# Designing a minibinder against a DUF2147 domain-containing protein

Target, a DUF2147 domain-containing protein: MKNFFKTARVIFPLIFILLSMNMKAQTSEDKLIGKWTNEGKTRVIEFVKNGTSYDAIIRKAEDAGLIGKKQISGLKSSGKDSYIDGTVYIIKKGKTASCSAQITKDGLLNIKASYGMMSKTQVWTRL

Starting minibinder: SEAERRLRRAALATARSVFEGLNEVLGAEPDEEELERQFEELFRAALEDPEAAEKFLRFEERLQQ

All structures and binding outcomes below are computed predictions, with no affinity measurements behind them.

## The end of helix 1 and the supporting helices

The first variant carries L26P and is a far poorer predicted binder than the start. At the end of binder helix 1, L26 packs against target I111, A113, K120 and Q122; with proline there, the binder cannot be placed reliably. Proline lacks both leucine's reach and a backbone NH, so lost packing and a distorted helix are both plausible causes. The start remains the running best.

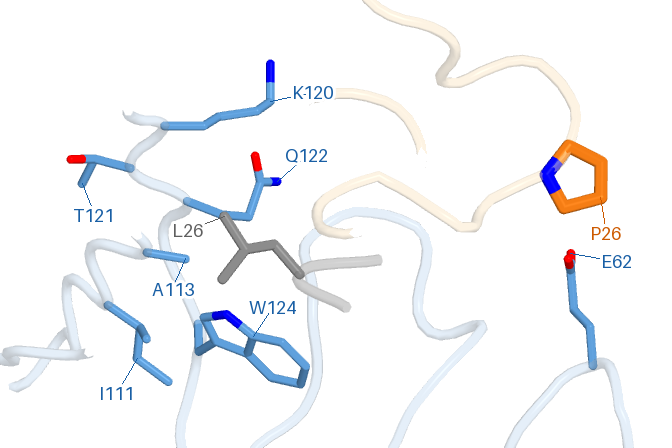
L26P is overlaid on the earlier pose, with the old side chain gray, the new one orange, and target residues including I111, A113, K120 and Q122 blue. Throughout, dashed lines are the polar contacts of just the one model drawn; only those that persist from model to model count as bonds in the text.

Combining N23A in helix 1 with R62I in helix 3 leaves predicted binding about the same. A23 still rests against target K120 but loses asparagine's hydrogen bond to it, and binder L22 also loses contact with that lysine. I62 gives up the backbone hydrogen bond from R62 to target K95. Neither hydrogen bond appears essential, and the pair is not carried forward.

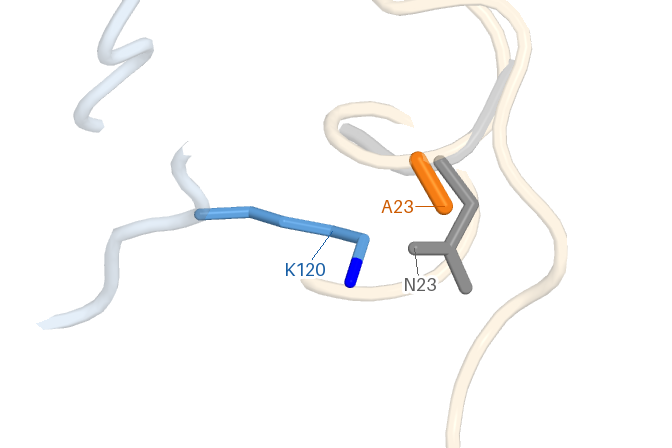
N23A is shown beside target K120.

With R62K alone, the modelled interface again holds level. Lysine preserves the positive charge but makes no lasting contact with the target. Two different replacements have now lost the bond to target K95 without evident cost, suggesting that position 62 contributes little. The running best keeps arginine.

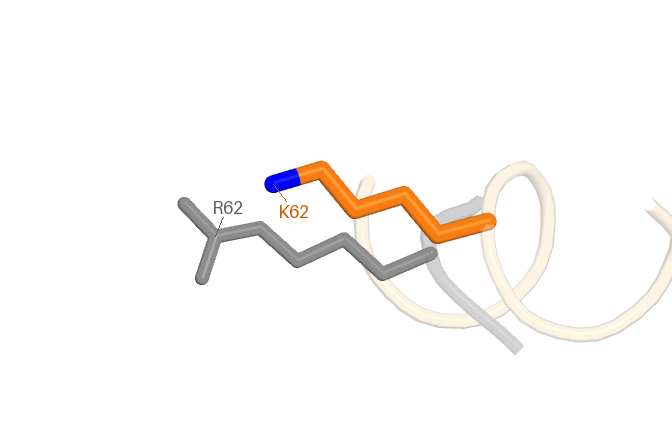
R62K is shown with no target residue near enough to draw.

The modelled interface deteriorates when S17V in helix 1 is paired with L35A in helix 2. Residue 17 only grazes target K93 in either form, while A35 loses leucine's slight contact with target M118. Binder E20 gains a salt bridge to target K93 and binder E24 a backbone hydrogen bond to target R43, but these do not compensate. Valine's low helix propensity or alanine's reduced packing could be responsible; the pair does not separate them.

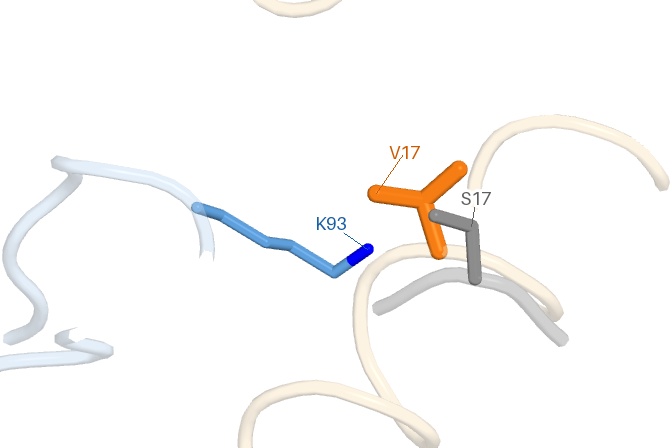
S17V is shown next to target K93.

## Position 24 and the loop after helix 1

E24G together with A28G gives a far poorer predicted binder. In the running best, E24 in helix 1 forms a salt bridge with target R43, and A28 in the loop lies against target K120 and Q122. The variant has no dependable binding arrangement. Glycine removes both side chains and frees the backbone, and either effect might unsettle this segment.

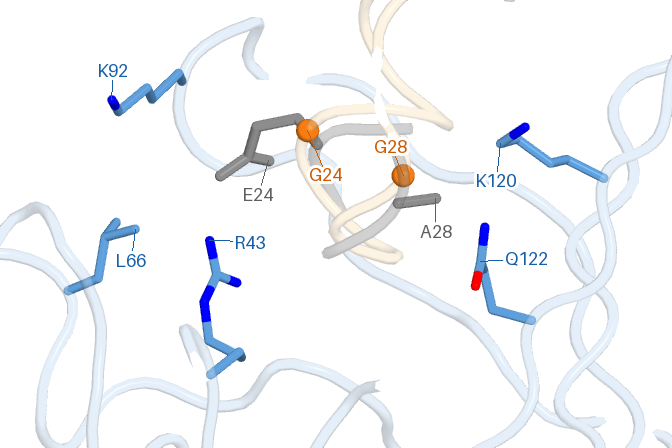
E24G and A28G are shown with target R43, L66, K92, K120 and Q122.

The loop substitution D31T also makes the modelled interface deteriorate sharply. D31 only brushes target K120, yet threonine leaves the binder's placement uncertain. So slight a contact does not explain the loss. Aspartate may help shape the turn into helix 2, or its charge may attract the lysine from a distance.

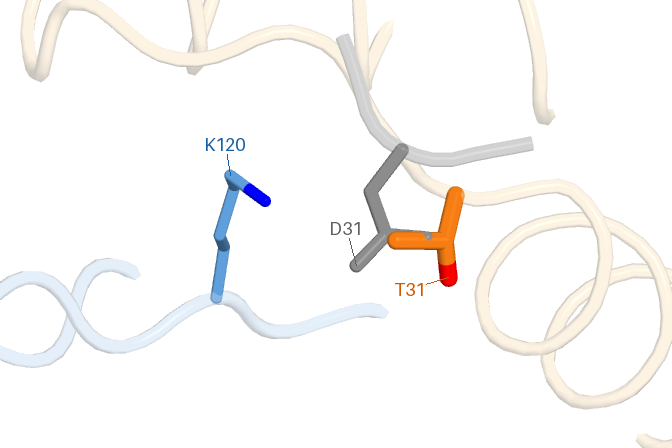
D31T is shown near target K120.

E24A, made alone, yields a poorer predicted binder. The salt bridge to target R43 shrinks to a glancing contact, although binder V25 gains a backbone hydrogen bond to the same arginine. A methyl group cannot pair with a positive side chain, so the result suggests that the glutamate's charge is useful here.

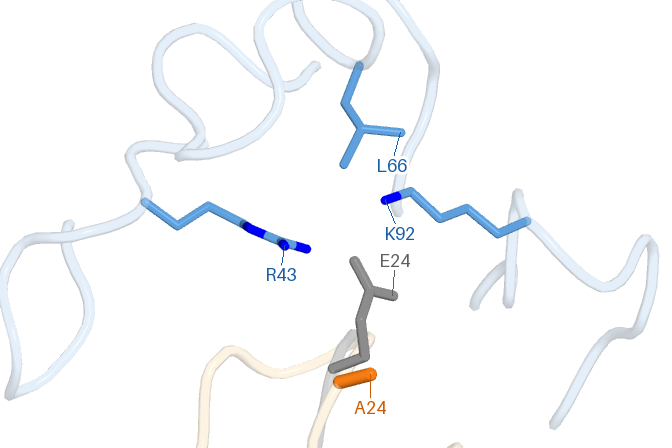
E24A is shown with target R43, L66 and K92.

With G27A, the modelled interface improves greatly. Glycine at the start of the loop offers only a backbone hydrogen bond to target N38. Alanine keeps it, adds another to target Q122, and packs against target N38 and R43. Elsewhere, binder L22 reaches target M118, binder F56 reaches target Y115, and binder E24 adds a backbone hydrogen bond to target R43, while binder N23 loses its bond to target K120. The methyl group probably fills a small space and restricts the loop to a suitable shape. This variant becomes the running best.

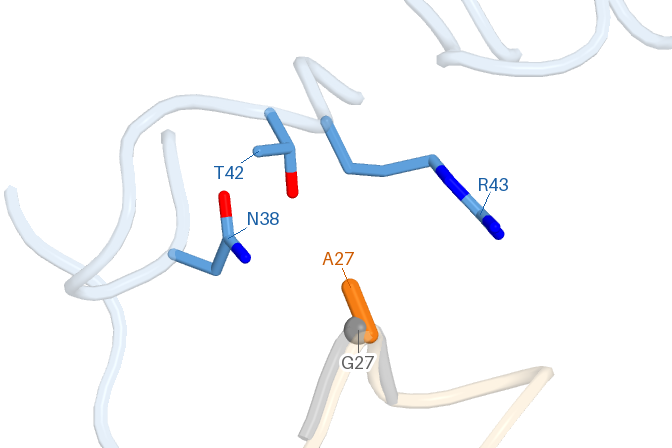
G27A is shown among target N38, T42 and R43.

On this new background, D31Y is a far poorer predicted binder. Tyrosine loses aspartate's faint contact with target K120. Binder N23 regains its bond to that lysine, but binder S17, L22 and F56 lose contacts with target K93, M118 and Y115, respectively. Since both a small polar replacement and a large aromatic one fare badly, aspartate's charge or local geometry seems to matter.

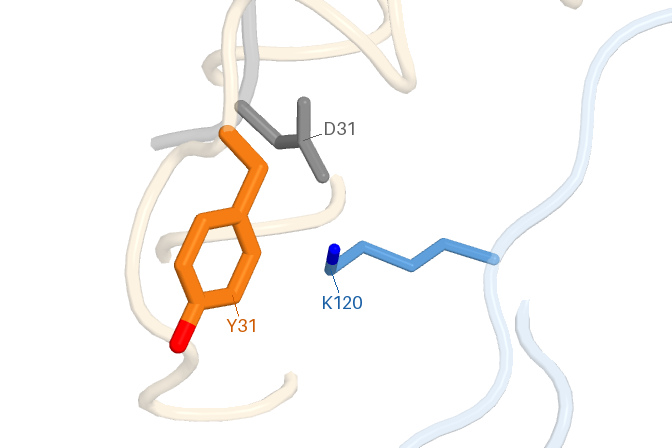
D31Y is shown with target K120.

## The binding face of helix 1

L26Q causes the modelled interface to deteriorate. Glutamine retains leucine's packing against target I111, A113, K120 and Q122, though not T121, and adds hydrogen bonds to target W124 and the backbones of I111 and K120. Farther away, binder A45 and F56 lose contacts while binder F59 and L63 gain them. Burying an amide means stripping away its water, and the new bonds may not repay that cost in a site suited to leucine.

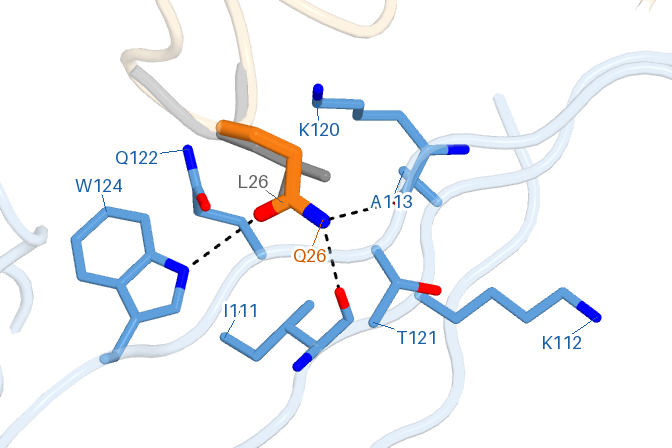
L26Q is shown with target residues including I111, A113, K120, Q122 and W124.

The E24D variant is a poorer predicted binder than the running best. Aspartate keeps the backbone hydrogen bond to target R43 but loses the salt bridge, and binder F56 and F59 lose packing contacts too. Taken with E24A, this suggests that the position needs reach as well as charge, since aspartate is one methylene shorter than glutamate.

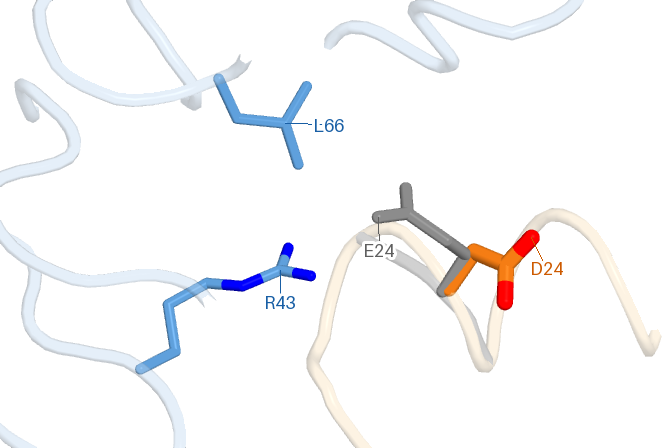
E24D is shown beside target R43 and L66.

Pairing E20R with L22S makes the modelled interface deteriorate severely, and no reliable pose emerges. Before the change, E20 merely skims target K93, whereas L22 packs against target A113, M118 and S119. Serine would remove much of that nonpolar surface, and arginine would put a positive charge near a lysine. The lost leucine seems the likelier cause, but neither substitution is tested alone.

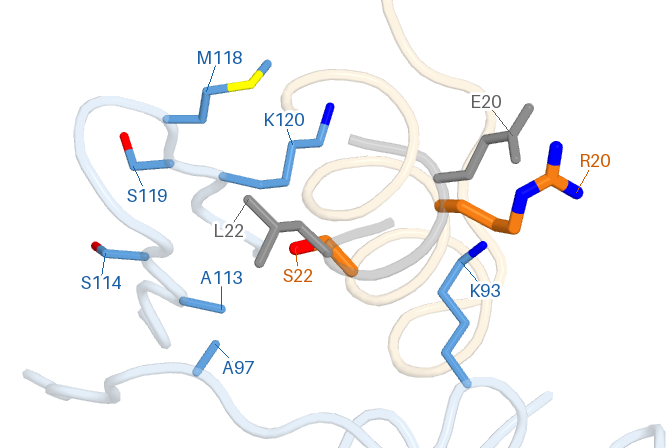
L22S and E20R are overlaid on the earlier pose, with target residues including K93, A113, M118 and S119.

N23D produces a poorer predicted binder. Asparagine has only marginal contact with target K120 in the running best, while aspartate packs against it and forms a salt bridge. Binder E29 and F59 also gain contacts. However, binder E34 loses its own salt bridge to that lysine, binder F19 stops packing against it, and binder L22 leaves target M118. The new charge pair may simply displace existing interactions, so it must be judged together with its neighbours.

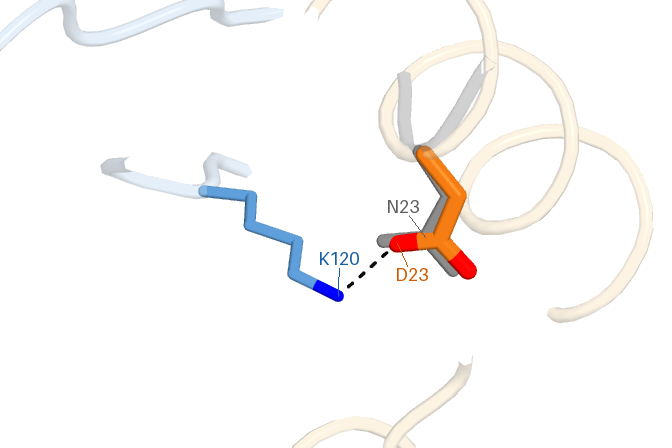
N23D is shown next to target K120.

## The rim of the interface

T14Y in helix 1 gives a better predicted binder. Threonine has no persistent target contact, and tyrosine just reaches target Y115. Binder E20 gains a salt bridge to target K93, and binder N23 packs against and hydrogen-bonds to target K120, while binder F56 and F59 lose some packing. The larger ring may adjust how the helices sit, although its own light contact does not explain the gain. T14Y joins G27A in the running best.

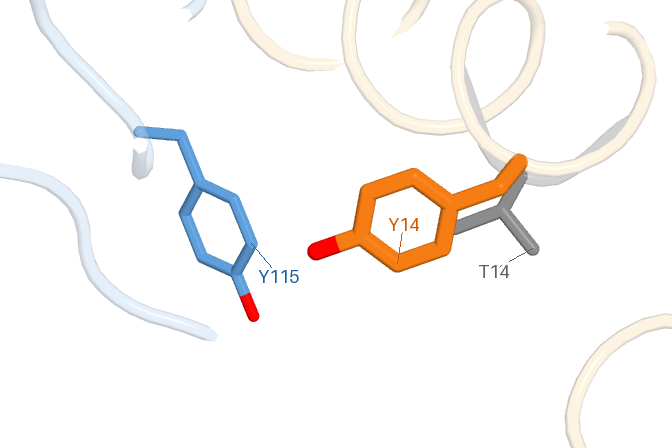
T14Y is shown with target Y115.

Predicted binding is essentially unchanged by E20Y. Glutamate's packing and salt bridge with target K93 disappear, and tyrosine finds no stable partner. Binder A27 picks up a backbone hydrogen bond to target Q122, while binder L22 and A28 lose contact with target K120. The salt bridge may be worth little, as is common for pairs exposed to water. E20 is retained.

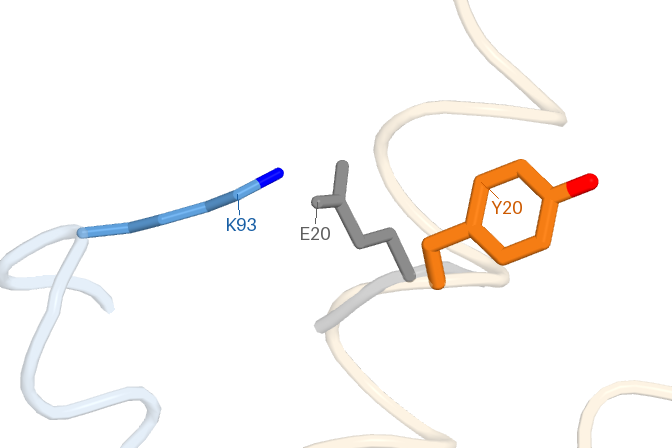
E20Y is shown near target K93.

E34D in helix 2 is neither a better nor a poorer predicted binder. In the running best, E34 lightly contacts target S119; aspartate instead forms a salt bridge with target K120. As with N23D, a new charge pair with this lysine brings no predicted advantage, and the substitution is not kept.

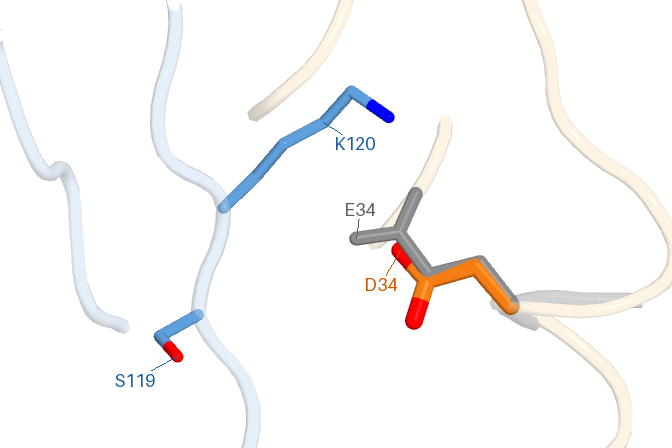
E34D is shown with target S119 and K120.

The modelled interface improves when V25A in helix 1 is combined with A52L in helix 3. V25 packs against target V88 and I90; alanine keeps the I90 contact and gains a backbone hydrogen bond to target Q71. L52 just reaches target M117, where alanine has no regular contact. Binder A27 gains a backbone bond to target Q122, while binder E20 loses its salt bridge and binder N23 its hold on target K120. Alanine may let helix 1 settle closer, or leucine may add support, but neither can be credited alone. Both are carried forward.

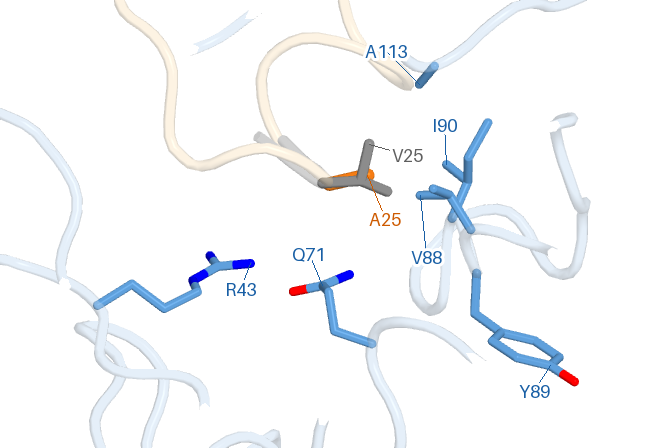
V25A is shown with target residues including Q71, V88 and I90.

## The whole interface

The best design overall carries T14Y, V25A, G27A and A52L. It is a far better predicted binder than the start, and its interface is modelled with confidence.

Final minibinder: SEAERRLRRAALAYARSVFEGLNEALAAEPDEEELERQFEELFRAALEDPELAEKFLRFEERLQQ

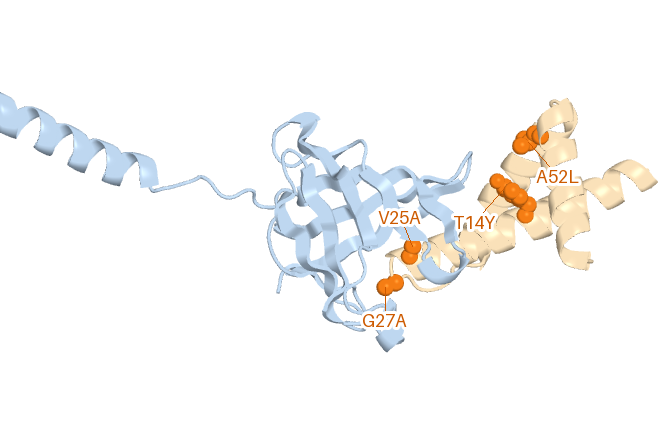
The whole final complex is shown with the target pale blue, the binder pale orange, and side chains that differ from the start as orange spheres.

The predictions favor a nonpolar helix face laid against the target's strands. Binder L22 and L26 cover the area around target I111, A113 and K120, with leucine preferred to proline or glutamine at position 26. Binder A15, V18, F19, Q38 and L42 gather around target M118, and Q38 also bonds to the backbone of target S119, although these binder positions are not varied.

Around target N38 and R43, the predictions favor a long acidic side chain at binder position 24 and alanine over glycine at 27. They also favor aspartate at 31 and tyrosine at 14, despite their sparse contacts, and alanine at 25 paired with leucine at 52. Binder positions 20, 34 and 62 tolerate the single substitutions tried.

The predictions argue against shortening binder E24, replacing D31 or placing aspartate at 23, and against the pairs S17V with L35A, E24G with A28G, and E20R with L22S. For this target, they favor preserving nonpolar packing and the salt bridge to R43 over adding polar bonds that disturb neighbouring contacts.